# Side-chain swaps in a minibinder against a DUF4440 protein

The target was a DUF4440 domain-containing protein from Actinomycetes.

Target sequence: MSDSDLQEIRDVVARIEHAQHGELVEEFVSLFRADAVWTTGHGKRLYGRDAIAEFTAGVLPGSTAEGTATYEVDRVLFLRPDVAAVTVRQQYRSRSGAETAAGAPMYVMTKEDGRWLLAANQNTIVVGSA

Starting binder sequence: GVSEELRRLIAFFGGSYMMVRAAFMDTPEERRAFLALFRRYVELTREQVEWMEANGGDDPDAPYSLEEYRANYARRSRIYEEDARQ

This is the structural model for those sequences.
Amino acid sequence: MSDSDLQEIRDVVARIEHAQHGELVEEFVSLFRADAVWTTGHGKRLYGRDAIAEFTAGVLPGSTAEGTATYEVDRVLFLRPDVAAVTVRQQYRSRSGAETAAGAPMYVMTKEDGRWLLAANQNTIVVGSA
Amino acid sequence: GVSEELRRLIAFFGGSYMMVRAAFMDTPEERRAFLALFRRYVELTREQVEWMEANGGDDPDAPYSLEEYRANYARRSRIYEEDARQ
């Protein structure tokens, strides 16, 4: 692990946020490995980037109508120099800026050919957050 | 103020109706359960708008302003009606 690895990991999380705010399906999907797994906060399991792409195309457009979420890296745990578990503070806000709901995702990322990619995403709803 | 039930539904929906819909609409039973839950969410949104209108407008402890709740109610109601017809 290095300072540049930490910055690249933070940059992937920033790109997740950017894609959500802009409703950018291809940008979001591009962050995943081809064999990635995404479990949504409500328990939907998506196996592989193709499934993630199909799901994202169905849910991301229009998703910012009532507000957006910010994503802040909480901790990075390097399991190996090229494998990281990343905890994230996810905060939903209304369009006027009031906090509405929160999540606590964990992302498993791997470094592939010099790029950090999402291998597994686990979204988690924070109960009582509204 | 915002009811505890509505606060729980705001947290559950996470600002993304489409994500929740996609998670629960795989079978006819899931579809019926989701629509009942979403109908309740729309009803509570309407009740919140009416309460705020009767009680001087915005509530600083509410996650949305009155203007936002009106827009949310209109949007959520339309989406519910479209899904219920399907």

All structures and binding outcomes were predicted from modeled interfaces, not measured.

## 1. Ala11Leu/Asp26Gln

Ala11Leu/Asp26Gln was predicted to be a large regression from the parent sequence, meaning the best binder so far, here the starting one. In the binder's first helix, leucine packed against target Ile125, which alanine had only grazed, but neighboring Ile10 lost target Thr100 and Ala130. Neutral glutamine at loop position 26 gave up the salt bridge to target Lys44. These losses may have outweighed the new contacts.

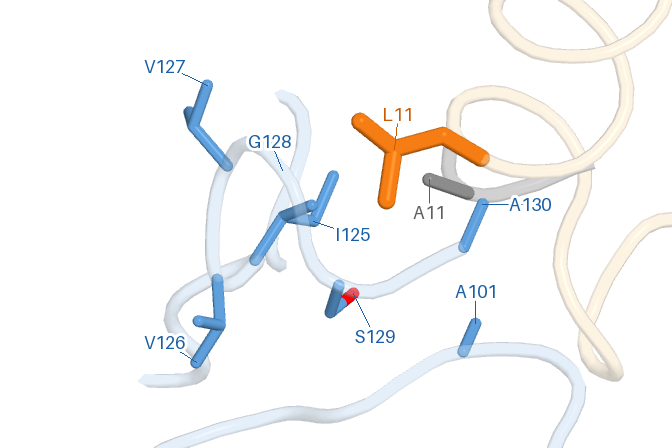
Ala11Leu near target Ile125 and Ala130, with the old side chain gray, the new one orange and target residues blue. Only one of the repeated predictions is pictured each time, with dashes for its possible hydrogen bonds; a bond that most other predictions lack is treated as absent in the text.

## 2. Tyr64Phe/Arg75Asp

The binder bearing Tyr64Phe/Arg75Asp was predicted to engage the target far less tightly than the parent sequence. Phenylalanine preserved the loop's packing against target Ser94 and Thr100. In the fourth helix, Arg75 had lain against target Ala65 and Glu66, forming a salt bridge with the latter; aspartate held neither. Placing a negative charge near that glutamate was the likelier cause.

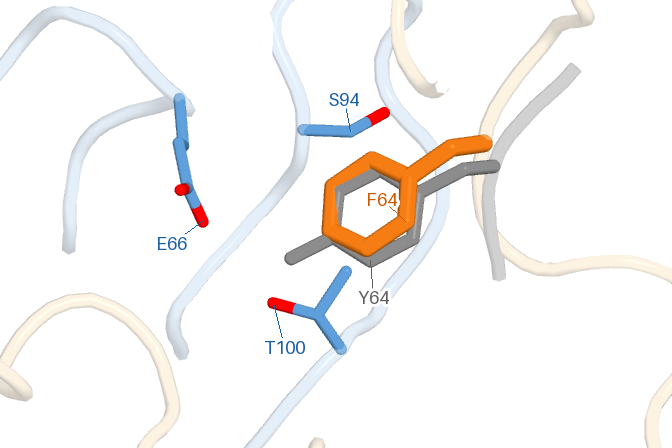
Tyr64Phe beside target Ser94 and Thr100.

## 3. Ile10Leu/Ala11Ile

When Ile10Leu/Ala11Ile was introduced, predicted binding improved, and this design became the parent sequence. Leu10 kept target Thr100 but released Ala130, while Ile11 brushed the target stretch from Ile125 to Gly128. Elsewhere, binder Tyr17 gained packing and a hydrogen bond with target Glu66, and the backbone of binder Pro63 bonded to target Ser94, although binder Met18 lost target Val59. The benefit may have come from a subtle reseating of the binder.

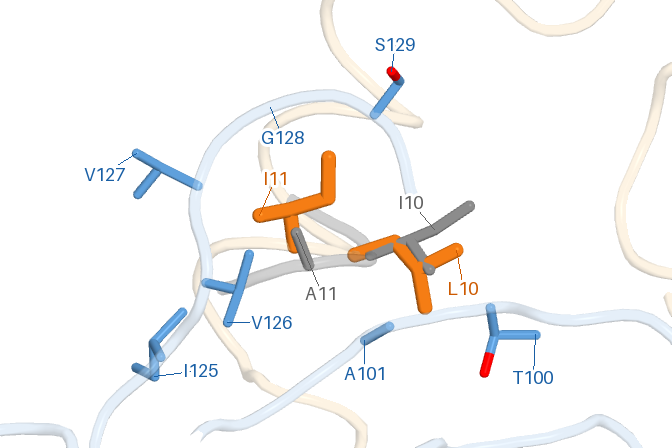
Ile10Leu and Ala11Ile near target Thr100 and Ile125 through Gly128.

## 4. Ile11Val/Gly14Leu

For Ile11Val/Gly14Leu, the prediction was a large regression from the parent sequence. No reliable binding arrangement emerged. Valine shortened a side chain that made only light contact, whereas leucine added bulk to a loop glycine lying close to target Tyr92, Ala101 and Ile125. Crowding or backbone strain at position 14 was plausible.

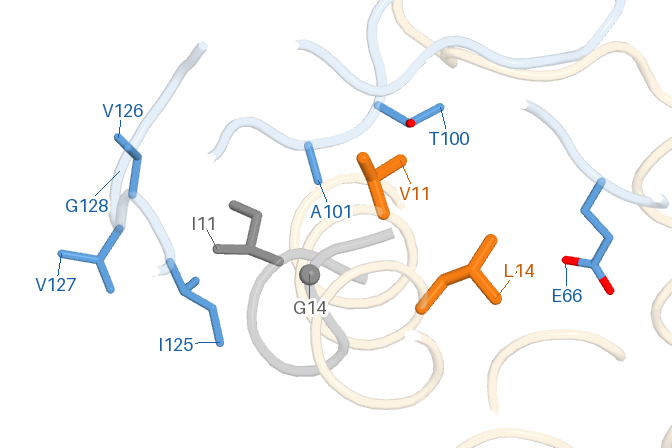
Ile11Val and Gly14Leu laid onto the parent's pose, near target Ala101 and Ile125.

## 5. Gly14His/Asn72Gln

The Gly14His/Asn72Gln binder was expected to hold the target much less tightly than the parent sequence. Histidine only skimmed target Glu66 and Tyr92, and glutamine in the fourth helix retained asparagine's packing on target Glu66. The binder shifted, however, separating its Met19 from target Thr40 and its Ala23 from target Lys44. This again suggested little tolerance for bulk at position 14.

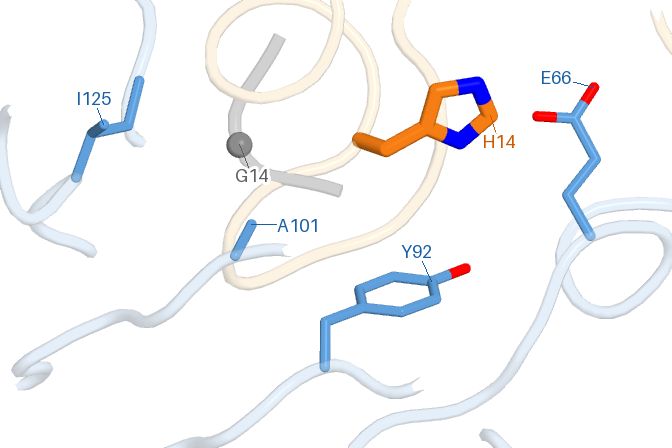
Gly14His near target Glu66 and Tyr92.

## 6. Tyr17Ser/Glu68Asn

Introducing Tyr17Ser/Glu68Asn greatly weakened predicted binding. The binder's placement became uncertain. In the parent sequence, Tyr17 of the second helix had packed and hydrogen-bonded against target Glu66, while Glu68 of the fourth had bonded to both the side chain and backbone of target Ser96. Both replacements remained polar but probably lacked the necessary reach.

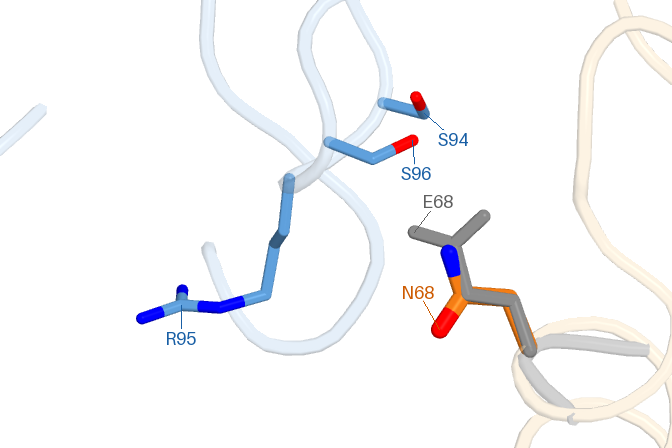
Glu68Asn laid onto the parent's pose, beside target Ser94, Arg95 and Ser96.

## 7. Ala22Gln/Glu68Ile

Ala22Gln/Glu68Ile represented a steep predicted decline from the parent sequence. The model found no convincing complex. Ala22, in the binder's second helix, had rested against target Phe55, where a long polar side chain might not fit. Isoleucine's hydrocarbon side chain could not reproduce the hydrogen bonds of Glu68 to target Ser96.

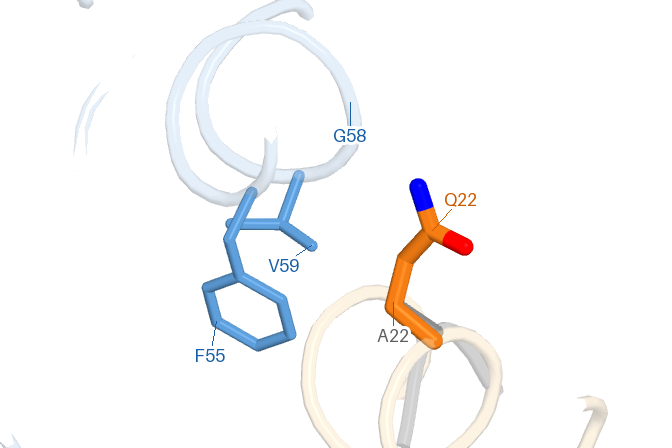
Ala22Gln near target Phe55, Gly58 and Val59.

## 8. Met18Ala/Arg75Val

With Met18Ala/Arg75Val, the binder was predicted to engage far less tightly than the parent sequence. Alanine in the second helix packed against target Val59, which methionine had only brushed. Valine, however, lost arginine's packing and salt bridge, and binder Tyr17 also let go of target Glu66. Weakening the cluster around that glutamate offered a likely explanation, even without charge repulsion.

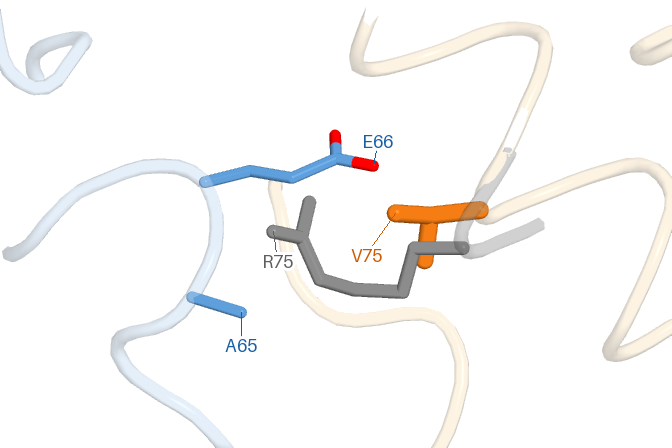
Arg75Val beside target Ala65 and Glu66.

## 9. Phe12Met/Arg76Trp

When Phe12Met/Arg76Trp entered the parent sequence, predicted binding fell sharply. No dependable pose remained. Phe12, in the first helix, had packed against target His42 and bonded to it through the backbone; Arg76, in the fourth, had supplied a second salt bridge to target Glu66. Either the missing ring or the missing charge could have mattered.

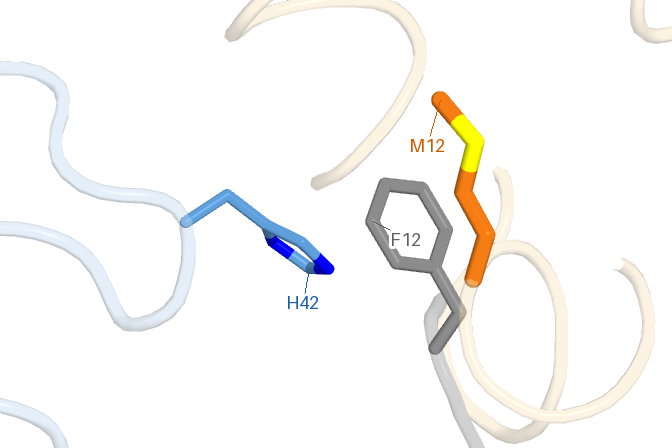
Phe12Met beside target His42.

## 10. Phe12Leu/Tyr64Leu

Phe12Leu/Tyr64Leu was a predicted regression from the parent sequence. Leu12 kept the backbone hydrogen bond to target His42 but lost the packing. Leu64 only grazed target Ser94 and Ala98, and adjacent Pro63 lost target Ser94 and Thr100. Flat aromatic rings appeared to cover these surfaces better than branched aliphatic groups.

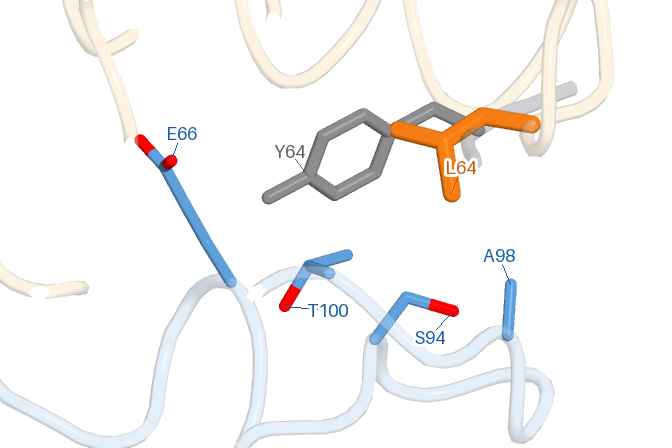
Tyr64Leu near target Ser94, Ala98 and Thr100.

## 11. Ala23Leu/Arg76Lys

The binder carrying Ala23Leu/Arg76Lys was modeled as binding much less tightly than the parent sequence. Leucine in the second helix extended alanine's contact with target Lys44 to Thr40 and Phe55, and lysine preserved the salt bridge to target Glu66. Meanwhile, binder Met19 lost target Thr40, and binder Arg75 stopped packing on target Glu66. With several contacts gained, these changes did not readily explain so large a decline.

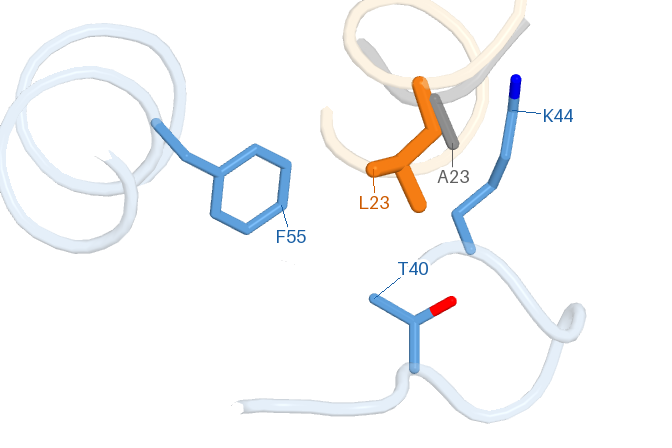
Ala23Leu among target Thr40, Lys44 and Phe55.

## 12. Ala22Leu/Arg75Met

Adding Ala22Leu/Arg75Met severely weakened predicted binding. The complex could not be modeled with confidence. Leucine, like glutamine earlier, enlarged the side chain facing target Phe55, suggesting a problem of space more than polarity. Methionine retained much of arginine's length but had no charge to pair with target Glu66.

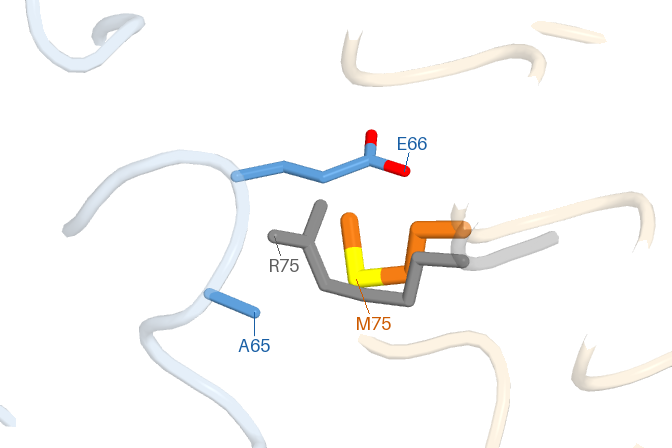
Arg75Met beside target Ala65 and Glu66.

## 13. Arg7Ser/Phe12Lys

The prediction for Arg7Ser/Phe12Lys was a major step down from the parent sequence. Serine in the first helix surrendered only a glancing contact with target Ala130. Lys12, like leucine before it, maintained the backbone bond to target His42 without packing against it, and binder Met19 lost target Trp38 and Thr40. Removing the ring may thus have loosened the nearby hydrophobic contacts.

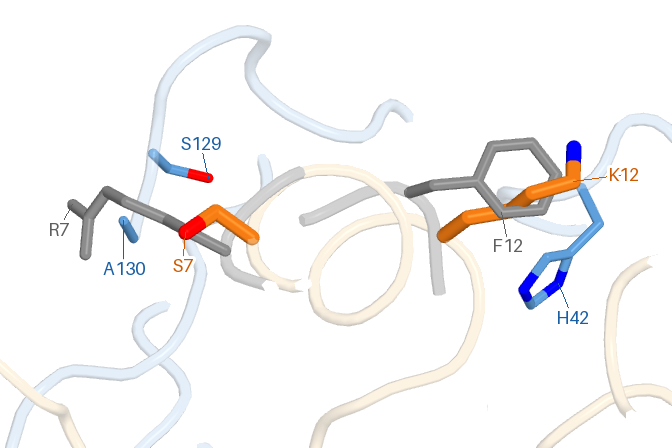
Arg7Ser and Phe12Lys with target His42, Ser129 and Ala130.

## 14. Leu10Ala/Glu68Asp

The Leu10Ala/Glu68Asp binder was predicted to engage less tightly than the parent sequence. Alanine no longer reached target Thr100. Aspartate preserved glutamate's charge but, one methylene shorter, lost both hydrogen bonds to target Ser96. Length appeared to matter at one or both positions.

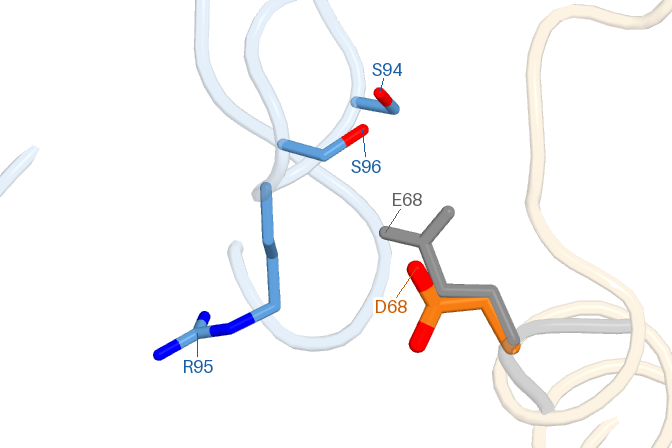
Glu68Asp near target Ser94, Arg95 and Ser96.

## 15. Val20Ala/Ala22Gly

With Val20Ala/Ala22Gly introduced, predicted binding improved, and this design became the parent sequence. Ala20 still packed against target His42, while Gly22 made only light contact with target Lys44, Phe55 and Val59. Binder Met18 now packed against target Val59 and Ser63. Trimming the second helix may have let it settle more snugly, although neither swap was tested alone.

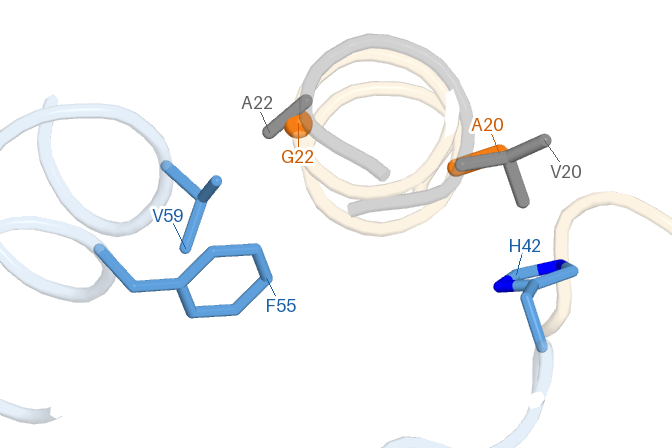
Val20Ala and Ala22Gly near target His42, Phe55 and Val59.

## 16. Phe13Pro/Tyr64Ser

Phe13Pro/Tyr64Ser was predicted to fall far behind the parent sequence. Its position on the target was unresolved. Phe13 had only skimmed target His42, but proline, lacking a backbone amide hydrogen, could have distorted the first helix beside binder Phe12. Serine removed the ring that had covered target Ser94 and Thr100.

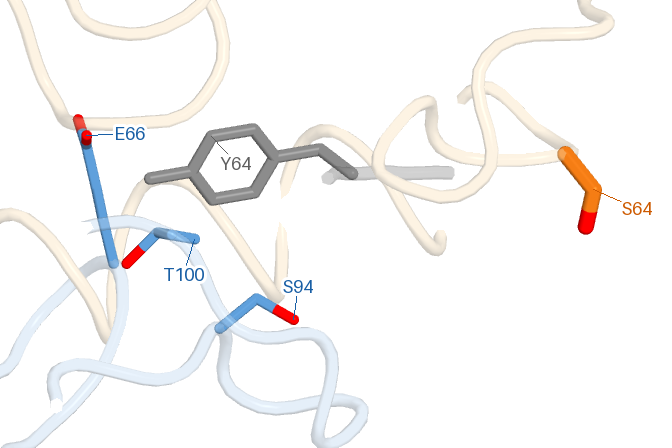
Tyr64Ser laid onto the parent's pose, near target Ser94 and Thr100.

## 17. Tyr17Glu/Arg75Pro

The binder bearing Tyr17Glu/Arg75Pro was expected to bind far less tightly than the parent sequence. No trustworthy pose was obtained. Both original residues had held target Glu66. Glutamate probably introduced repulsion, while proline removed a salt bridge and may have disrupted the fourth helix.

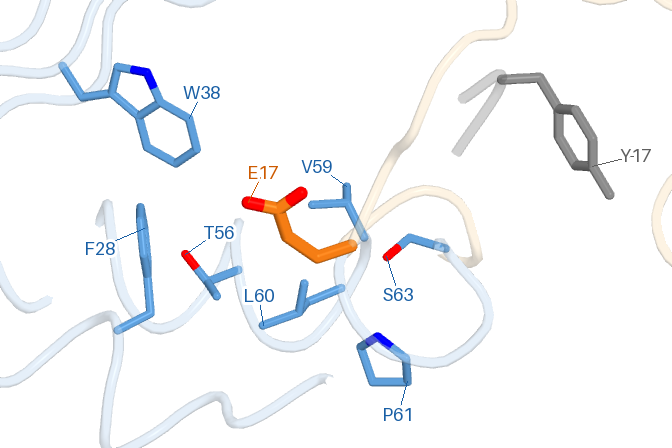
Tyr17Glu with target residues including Trp38, Val59 and Ser63.

## What the predictions favor

Design 15 was the best overall, with a confidently modeled interface and better predicted binding than the start. It carried Ile10Leu/Ala11Ile/Val20Ala/Ala22Gly.

Final binder sequence: GVSEELRRLLIFFGGSYMMARGAFMDTPEERRAFLALFRRYVELTREQVEWMEANGGDDPDAPYSLEEYRANYARRSRIYEEDARQ

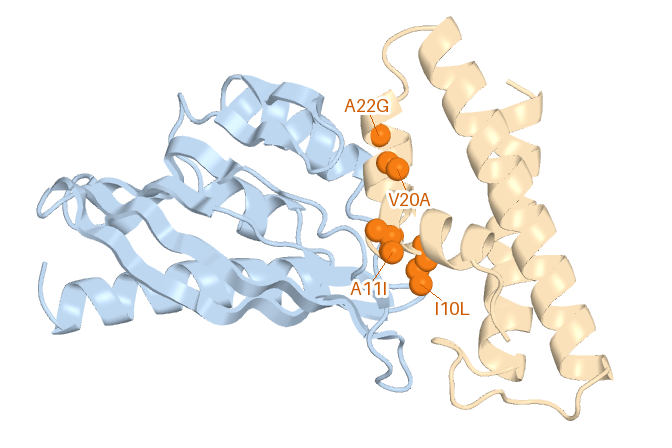
The final complex, with the target pale blue, the binder pale orange and side chains differing from the start as orange spheres.

Because swaps came in pairs, individual preferences remained inferences. The predictions favored surrounding target Glu66 with binder Tyr17, Asn72, Arg75 and Arg76. Binder Glu68 offered the reach to hydrogen-bond with target Ser96, and binder Asp26 the charge to pair with target Lys44.

For packing, they favored aromatic rings at binder position 12, against target His42, and position 64, against target Ser94 and Thr100, with aliphatic Leu10 and Ile11 in the first helix. Binder Met19, never swapped, spanned target Trp38, Thr40, Phe55 and Val59, alongside binder Met18.

Small residues were favored at binder positions 14, 20, 22 and 23. The changes to avoid were added bulk at 14 or 22, loss of the aromatic rings, shortening of Glu68, and neutral or acidic replacements for the arginines facing target Glu66.